A nanobody against cytochrome c oxidase assembly factor 6 homolog

The surface this nanobody covers on cytochrome c oxidase assembly factor 6 homolog, from Rhabditomorpha, spans two helical stretches and a short loop. It mixes charged side chains with small nonpolar patches. None of these nanobodies has been made or assayed, so every structure and outcome is computed.

Target, possibly one domain of the protein: MSQPEPSLKSERRKCYEARDKYVDCIDKFLAQGKNEQEAEKACRAERKEFNGDCPTSWVNHFIRKYQFERYKKTLAEQGVNIADKNALSE

Starting nanobody: EVQLVESGGGLVQAGGSLRLSCVASGINSGLYFMAWYRQPPGNERDWVATILGEKLFYADSVKGRFTVSRDNAKNTLYLQMNSLEPEDTATYYCWDRFRNIWGQGTLVTVSS

Co-folded model of the target and the binder:
């Protein structure tokens, strides 16, 4: 049986609230000077709630986008402009 | 090359206010992830406040008294310090997290 996408406003709101709590937690620890690994460890509970309140594909998409936007900001401030998605291949 | 220069420090009585500035030179892309730290005499450098995009973060010891802000048109980071206490005495530094660049610091002395 396939899992349906959240279609109700309350279910989508719950998912987005958990996403925002997770991102806010990560940003809080980064703001205090922690590295990304340290921030993830400190926010494991928020990540678990995010994983549970949202479809897995949505979680993966949001996390990749969040990390990519931060990476783009880092490179732009170092004078590297990334406009081509192909430039991000490993 | 990018440089950060703090200013606005000085001597102030307890209960007073100061506004610190951190001017970034050699920057074309704005200030996205910036922080204030302080180093009390004889102590380690402590985190004070951060601006990350549109989000603001404060150490518990300064919350409600200090405000961080940014003017990207002037490439300047600010720290408004109100209700200053003697324990706020320190050299204050700005830090650009993404460029990993520190300023030289500005001394704030709060007398009782």
């Amino acid at each position: 049986m396939s899992q349906p996408e959240p279609s109700l406003k309350s279910e989508r709101r719950k998912c987005y609230e958990a996403r925002d709590k997770y991102v806010d937690c990560i940003d809080k620890f980064l703001a205090q000077g922690k590295n990304e690994q340290e921030a993830e460890k400190a926010c494991r509970a928020e990540r678990k709630e995010f994983n549970g309140d949202c479809p897995t594909s949505w979680v993966n998409h949001f996390i990749r986008k969040y990390q990519f936007e931060r990476y783009k900001k880092t490179l732009a401030e170092q004078g590297v402009n990334i406009a081509d998605k192909n430039a991000l291949s490993e | 090359e990018v440089q950060l220069v703090e200013s606005g420090g000085g001597l102030v009585q307890a209960g007073g206010s100061l506004r610190l500035s951190c001017v970034a030179s050699g920057i074309n892309s704005g200030l996205y992830f910036m922080a204030w730290y302080r180093q009390p005499p004889g102590n380690e450098r402590d985190w004070v406040a951060t601006i990350l995009g549109e989000k603001l973060f404060y150490a518990d010891s300064v919350k409600g008294r200090f405000t961080v802000s940014r003017d990207n048109a002037k490439n300047t980071l600010y720290l408004q310090m109100n209700s200053l206490e003697p324990e706020d005495t320190a050299t204050y530094y700005c830090w650009d997290r993404f460029r990993n660049i520190w300023g030289q610091g500005t001394l704030v002395t709060v007398s009782s």

Numbering is sequential along each chain and follows no antibody scheme. Initially, the binder's CDR2, Phe33 and framework Trp47 meet the target helix around Asp27 and Ala31, while CDR3 reaches the other helix around Glu77. Each round changes the reference, the best design so far.

1. What does p.Leu31Val do in CDR1? It scores level with the reference. Neither side chain holds a lasting target contact, which probably explains the tolerance. The binder's Phe98 loses its packing against target Arg70 at no evident cost.

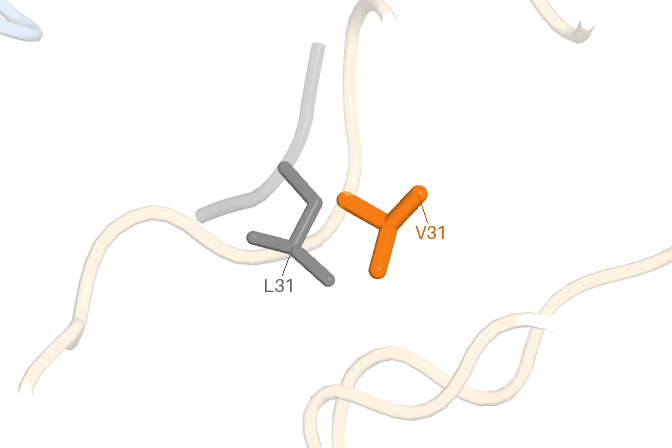
The p.Leu31Val change, with no target residue near enough to draw; close-ups show old side chains gray, new ones orange and target residues blue. In every panel, a dashed line is a polar contact in that particular model; the description keeps to bonds found in a majority of the models.

2. How does p.Thr50Ser fare in CDR2? The predicted effect is negative. Both residues lie against target Ala31 and hydrogen-bond to its backbone, so the contacts do not explain the loss. Threonine's extra methyl may make a snugger fit.

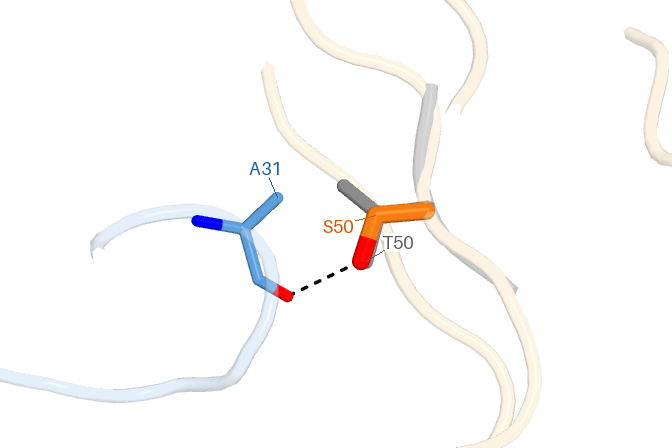
The p.Thr50Ser change beside target Ala31.

3. What follows from p.Leu52Arg in CDR2 with p.Arg99Ser in CDR3? The pair scores far below the reference, and no reliable complex emerges. Binder Leu52 had rested on target Asp27, while Arg99 gave target Glu77 packing, a salt bridge and a hydrogen bond to its backbone. Either loss could be responsible.

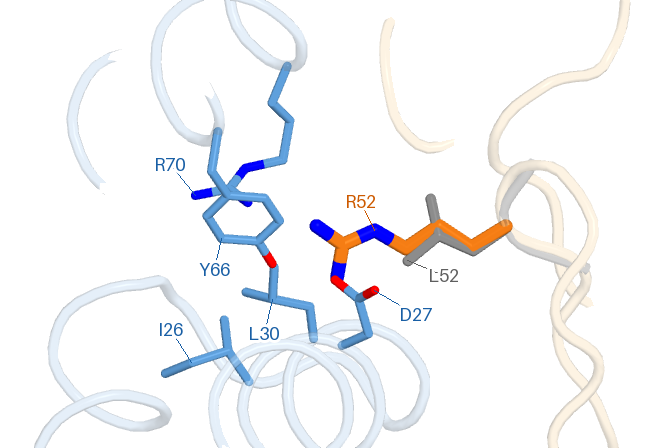
The p.Leu52Arg change on the earlier pose, near target Asp27, Leu30 and Arg70.

4. What happens with p.Phe57Val in CDR2? The predicted effect is strongly negative, leaving the binder's placement uncertain. The ring had covered target Asp27, Lys28 and Ala31, and valine is probably too short to span them.

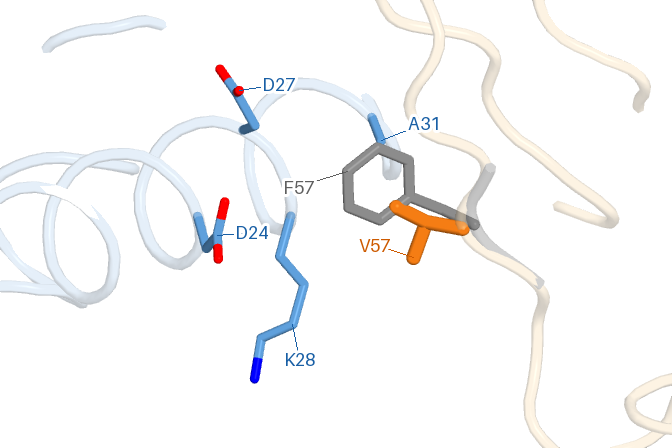
The p.Phe57Val change on the earlier pose, by target Asp27, Lys28 and Ala31.

5. Where does p.Phe33Tyr, in CDR1, leave the design? It falls far below the reference and cannot be docked reliably. Phenylalanine sits on target Leu30 and Ala31, a nonpolar patch that may offer an added hydroxyl neither room nor a partner.

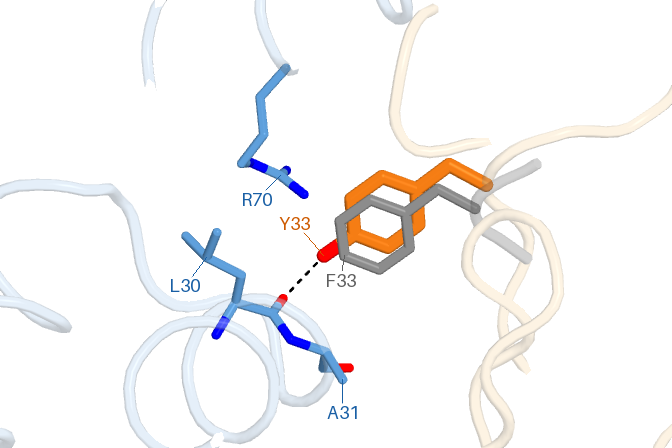
The p.Phe33Tyr change near target Leu30, Ala31 and Arg70.

6. How do p.Ser29Ile in CDR1 and p.Arg97Gln in CDR3 fare together? Their predicted effect is strongly negative, with no dependable binding geometry. Binder Ser29 only grazed the target, whereas Arg97 hydrogen-bonded to the backbone of target Leu30 and Lys34. Losing that reach is the likelier cause, though neither change is isolated.

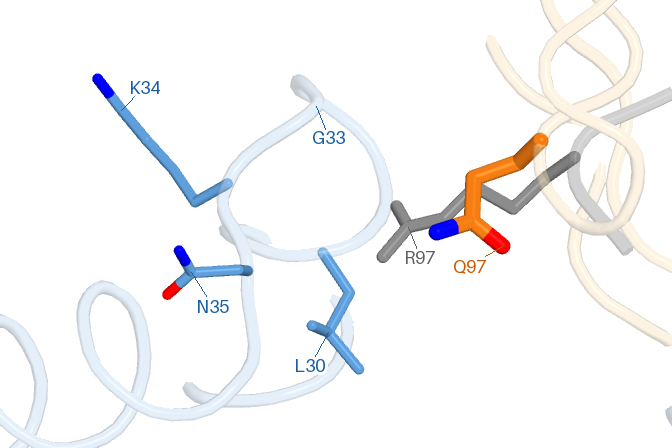
The p.Arg97Gln change near target Leu30, Gly33 and Lys34.

7. What does p.Phe98Asn do in CDR3? It scores above the reference and is carried forward. The ring packed against target Arg70, Lys73, Thr74 and Glu77. Asparagine keeps the Thr74 packing, hydrogen-bonds to Thr74 and Glu77, and adds a backbone hydrogen bond to target Gln78. Polar pairing seems to suit this spot, even though binder Arg99 loses its salt bridge to Glu77.

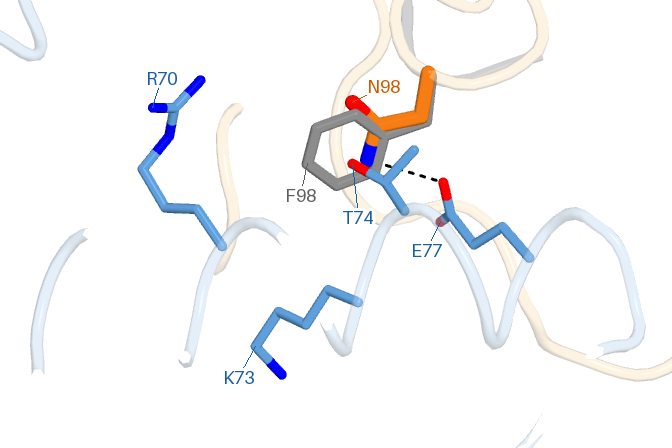
The p.Phe98Asn change among target Arg70, Lys73, Thr74 and Glu77.

8. What comes of p.Phe57Arg in CDR2? It scores far below the reference, and the model finds no convincing arrangement. Arginine might pair with target Asp27, but it would also approach target Lys28 and probably cannot replace the ring's nonpolar cover.

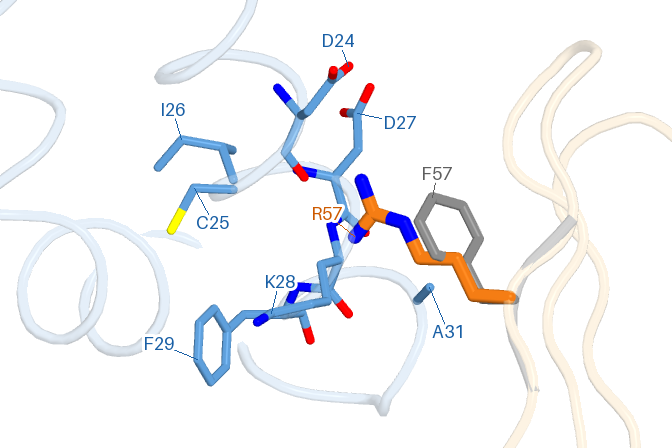
The p.Phe57Arg change on the earlier pose, by target Asp24, Asp27, Lys28 and Ala31.

9. How does p.Ser29Leu fare in CDR1? The predicted effect is neutral, and the reference stays. Serine brushed target Ala76 and Glu77, whereas leucine packs against target Glu77, Gln78 and Gly79. Binder Asn98 meanwhile loses its backbone bond to Gln78, perhaps cancelling the gain.

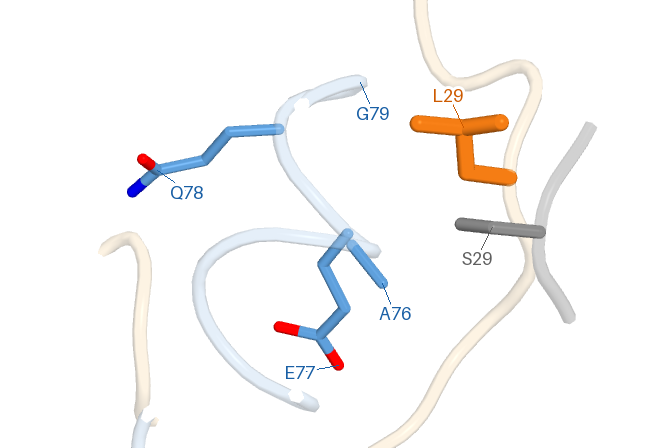
The p.Ser29Leu change beside target Glu77, Gln78 and Gly79.

10. What is the effect of p.Thr50Tyr in CDR2? It is predicted to be strongly negative, and the docking becomes unreliable. A large ring probably cannot fit where threonine meets target Ala31. Since serine also fell short, the position appears sensitive to size in both directions.

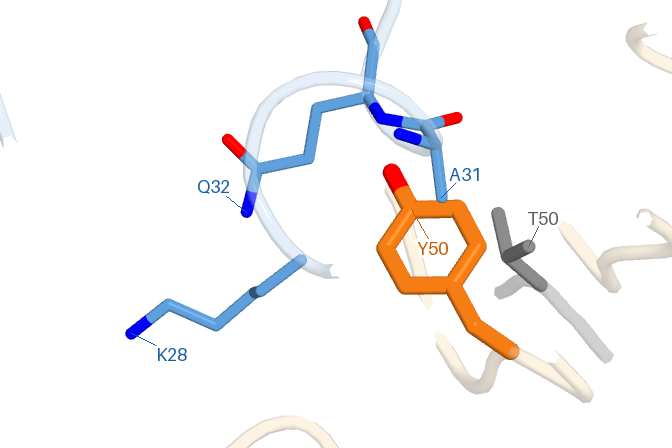
The p.Thr50Tyr change near target Lys28, Ala31 and Gln32.

11. Where does p.Leu31Arg, in CDR1, place the design? It scores about even with the reference and is not kept. Both side chains merely skim target Glu77, and the new positive charge forms no salt bridge.

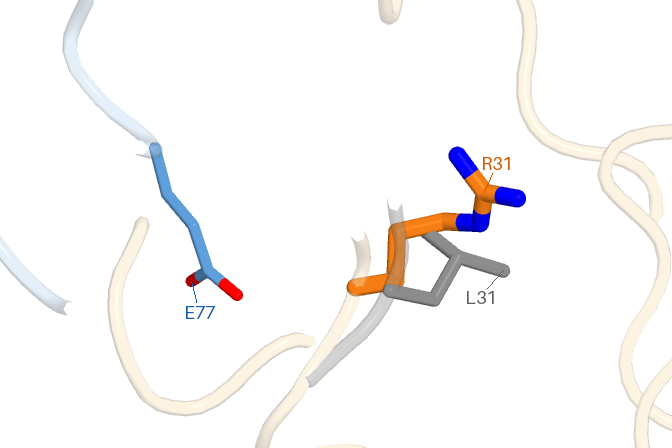
The p.Leu31Arg change near target Glu77.

12. What happens with p.Asn98Tyr in CDR3? The predicted effect is neutral, so asparagine stays. Tyrosine trades the hydrogen bonds to target Thr74 and Glu77 for packing across Lys73, Thr74 and Glu77, and binder Arg99 regains its salt bridge. Both residues make the backbone bond to target Gln78 that phenylalanine lacked, a possible reason they perform alike.

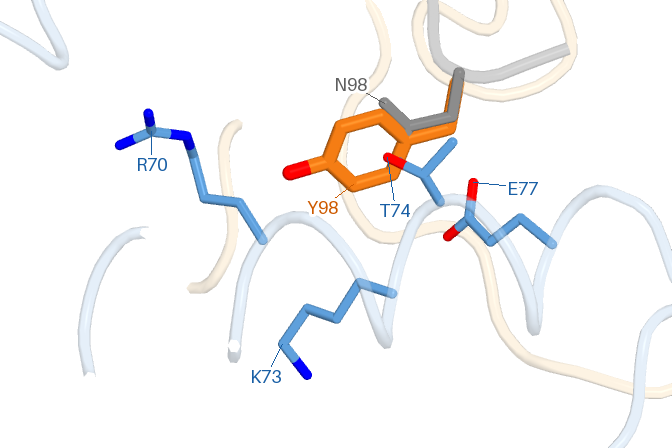
The p.Asn98Tyr change among target Lys73, Thr74 and Glu77.

13. What do p.Ser29Thr and p.Gly30Ser do together in CDR1? Their predicted effect is positive, and both enter the reference. Before and after, these positions make only glancing contact around target Ala76 and Glu77, leaving the gain unexplained. The loop may be steadier, but neither change can be credited alone.

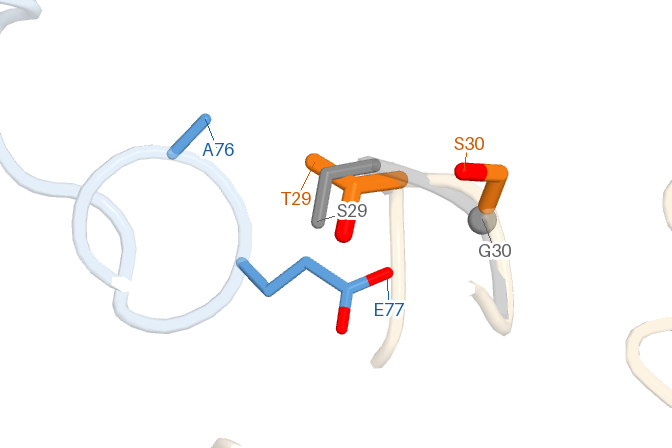
The p.Ser29Thr and p.Gly30Ser changes near target Ala76 and Glu77.

14. How does p.Arg99Asn fare in CDR3? It scores below the reference. Arginine lay against target Glu77 and hydrogen-bonded to its backbone, while the shorter asparagine scarcely reaches Glu77 or Gln78. Binder Tyr32 also loses a backbone bond to Glu77. With the salt bridge already absent from the reference, reach is the likely issue.

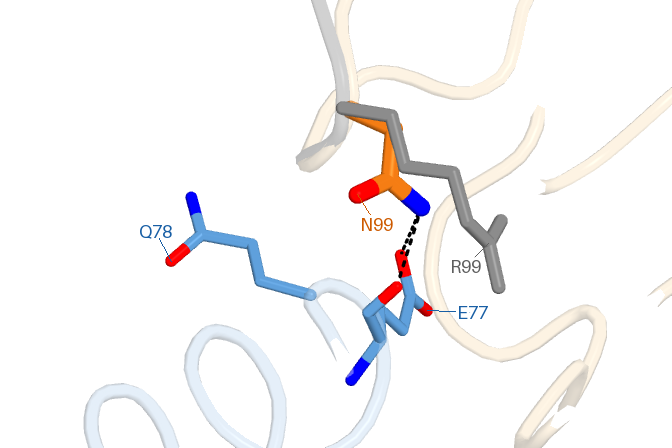
The p.Arg99Asn change near target Glu77 and Gln78.

15. What follows from p.Tyr32Asp in CDR1 with p.Phe57Leu in CDR2? The design scores far below the reference and has no trustworthy placement. Aspartate would bring negative charge near target Glu77, where tyrosine had packed, and leucine removes the ring from the other helix. Earlier results suggest that losing this ring could suffice.

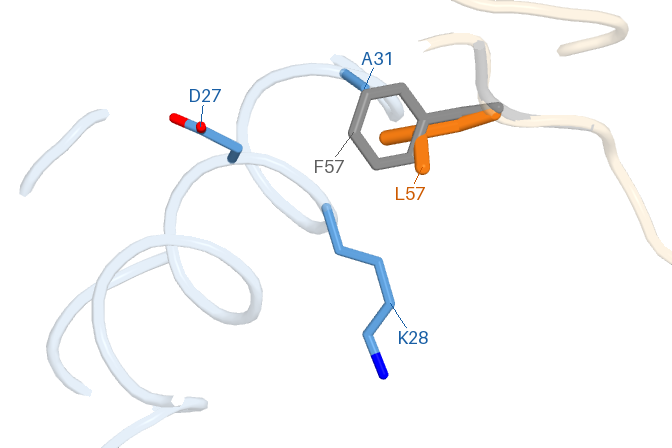
The p.Phe57Leu change on the earlier pose, by target Asp27, Lys28 and Ala31.

16. What comes of p.Ser30Arg in CDR1 with p.Leu52Ile in CDR2? The predicted effect is negative. Arginine loses serine's faint contact with target Glu77, and isoleucine packs against target Ala31 in place of Asp27. Either shift could account for the drop.

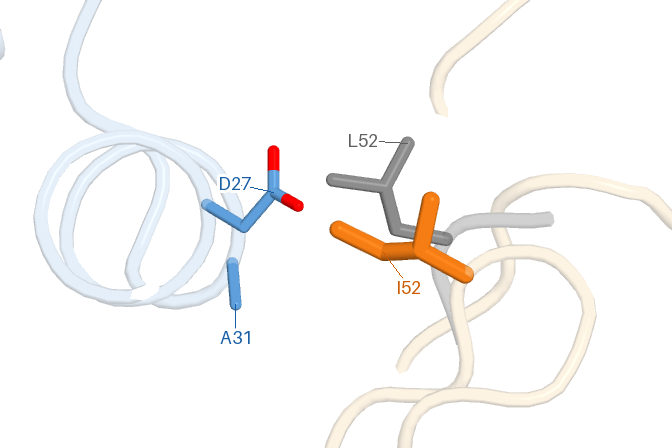
The p.Leu52Ile change near target Asp27 and Ala31.

17. What does p.Phe57Met do in CDR2? It scores far below the reference. Methionine still touches target Asp27 and Ala31 but misses Lys28. As with the other replacements here, the ring's broad, flat face seems to be what is lacking.

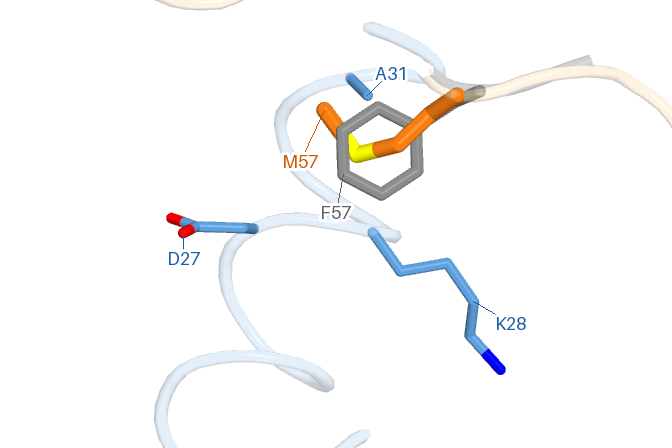
The p.Phe57Met change by target Asp27, Lys28 and Ala31.

18. How do p.Trp95Gly and p.Arg99Glu fare together in CDR3? Their predicted effect is strongly negative, and no credible complex results. Glutamate would replace arginine's contacts with a like charge facing target Glu77. Tryptophan only grazed target Gly33 but may support the binder's loop, so the causes cannot be separated.

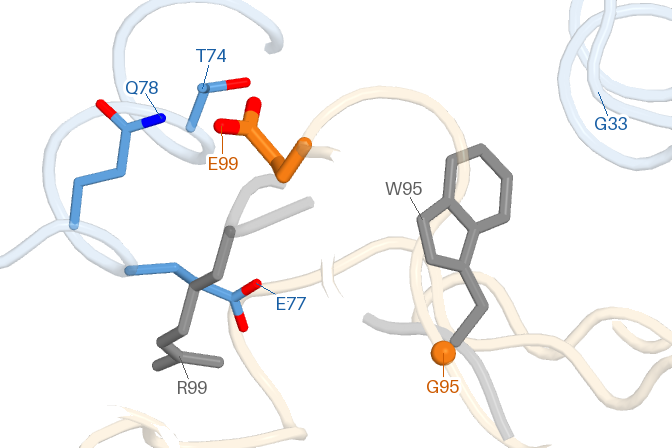
The p.Trp95Gly and p.Arg99Glu changes on the earlier pose, near target Gly33 and Glu77.

19. What happens with p.Tyr32Ser in CDR1? It scores above the reference and is adopted. Serine keeps the packing on target Lys73 and the backbone bond to target Glu77, and replaces the ring's packing on Glu77 with another hydrogen bond. A small, uncharged hydroxyl donor appears to suit this carboxylate.

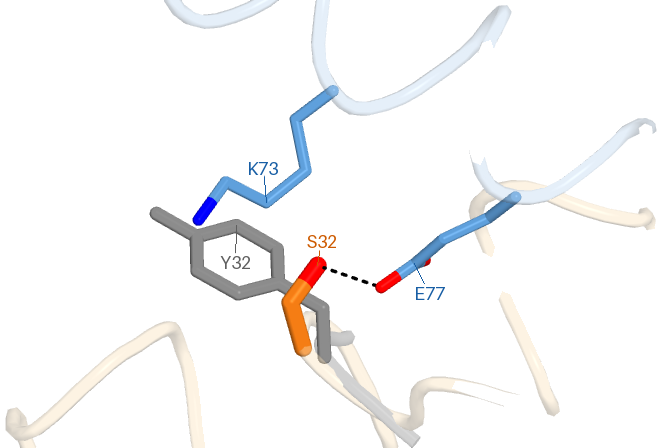
The p.Tyr32Ser change beside target Lys73 and Glu77.

The best design carries p.Ser29Thr, p.Gly30Ser, p.Tyr32Ser and p.Phe98Asn. It scores far above the starting nanobody, with a confidently modelled interface.

Final nanobody: EVQLVESGGGLVQAGGSLRLSCVASGINTSLSFMAWYRQPPGNERDWVATILGEKLFYADSVKGRFTVSRDNAKNTLYLQMNSLEPEDTATYYCWDRNRNIWGQGTLVTVSS

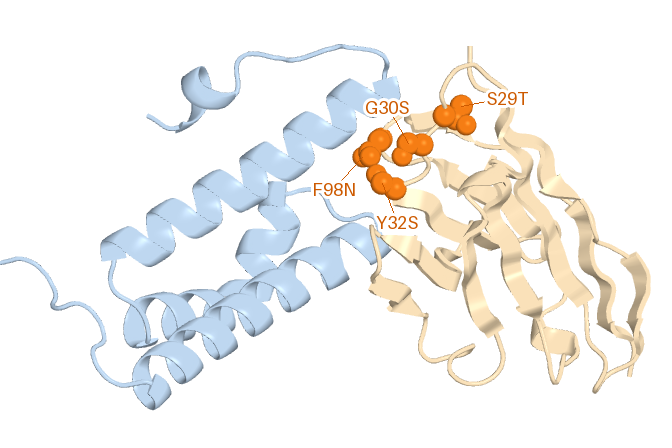
The final complex, with the target pale blue, the binder pale orange and side chains that differ from the start as orange spheres.

On the helix bearing target Asp27 and Ala31, the predictions favor a close, largely nonpolar fit: phenylalanine at binder positions 33 and 57, threonine at 50 and, less certainly, leucine at 52. Binder Lys55 forms salt bridges with target Asp24 and Asp27, while framework Tyr37 and Trp47 hydrogen-bond to the target backbone, though none of these was varied. Binder Arg97 reaches the backbone of target Leu30 and Lys34.

Around target Glu77, the predictions favor hydrogen-bond donors. Binder Ser30, Ser32 and Asn98 all bond to it in the final model, and the long Arg99 reaches its backbone. Tyrosine serves about as well at binder position 98, and positions 29 and 31 appear tolerant.

The models argue against removing the ring at binder position 57, adding a hydroxyl at 33, resizing 50 or shortening 99. Extra negative charge near target Glu77, which binder Asp96 already approaches, also looks unfavorable, although it was tried only alongside other changes.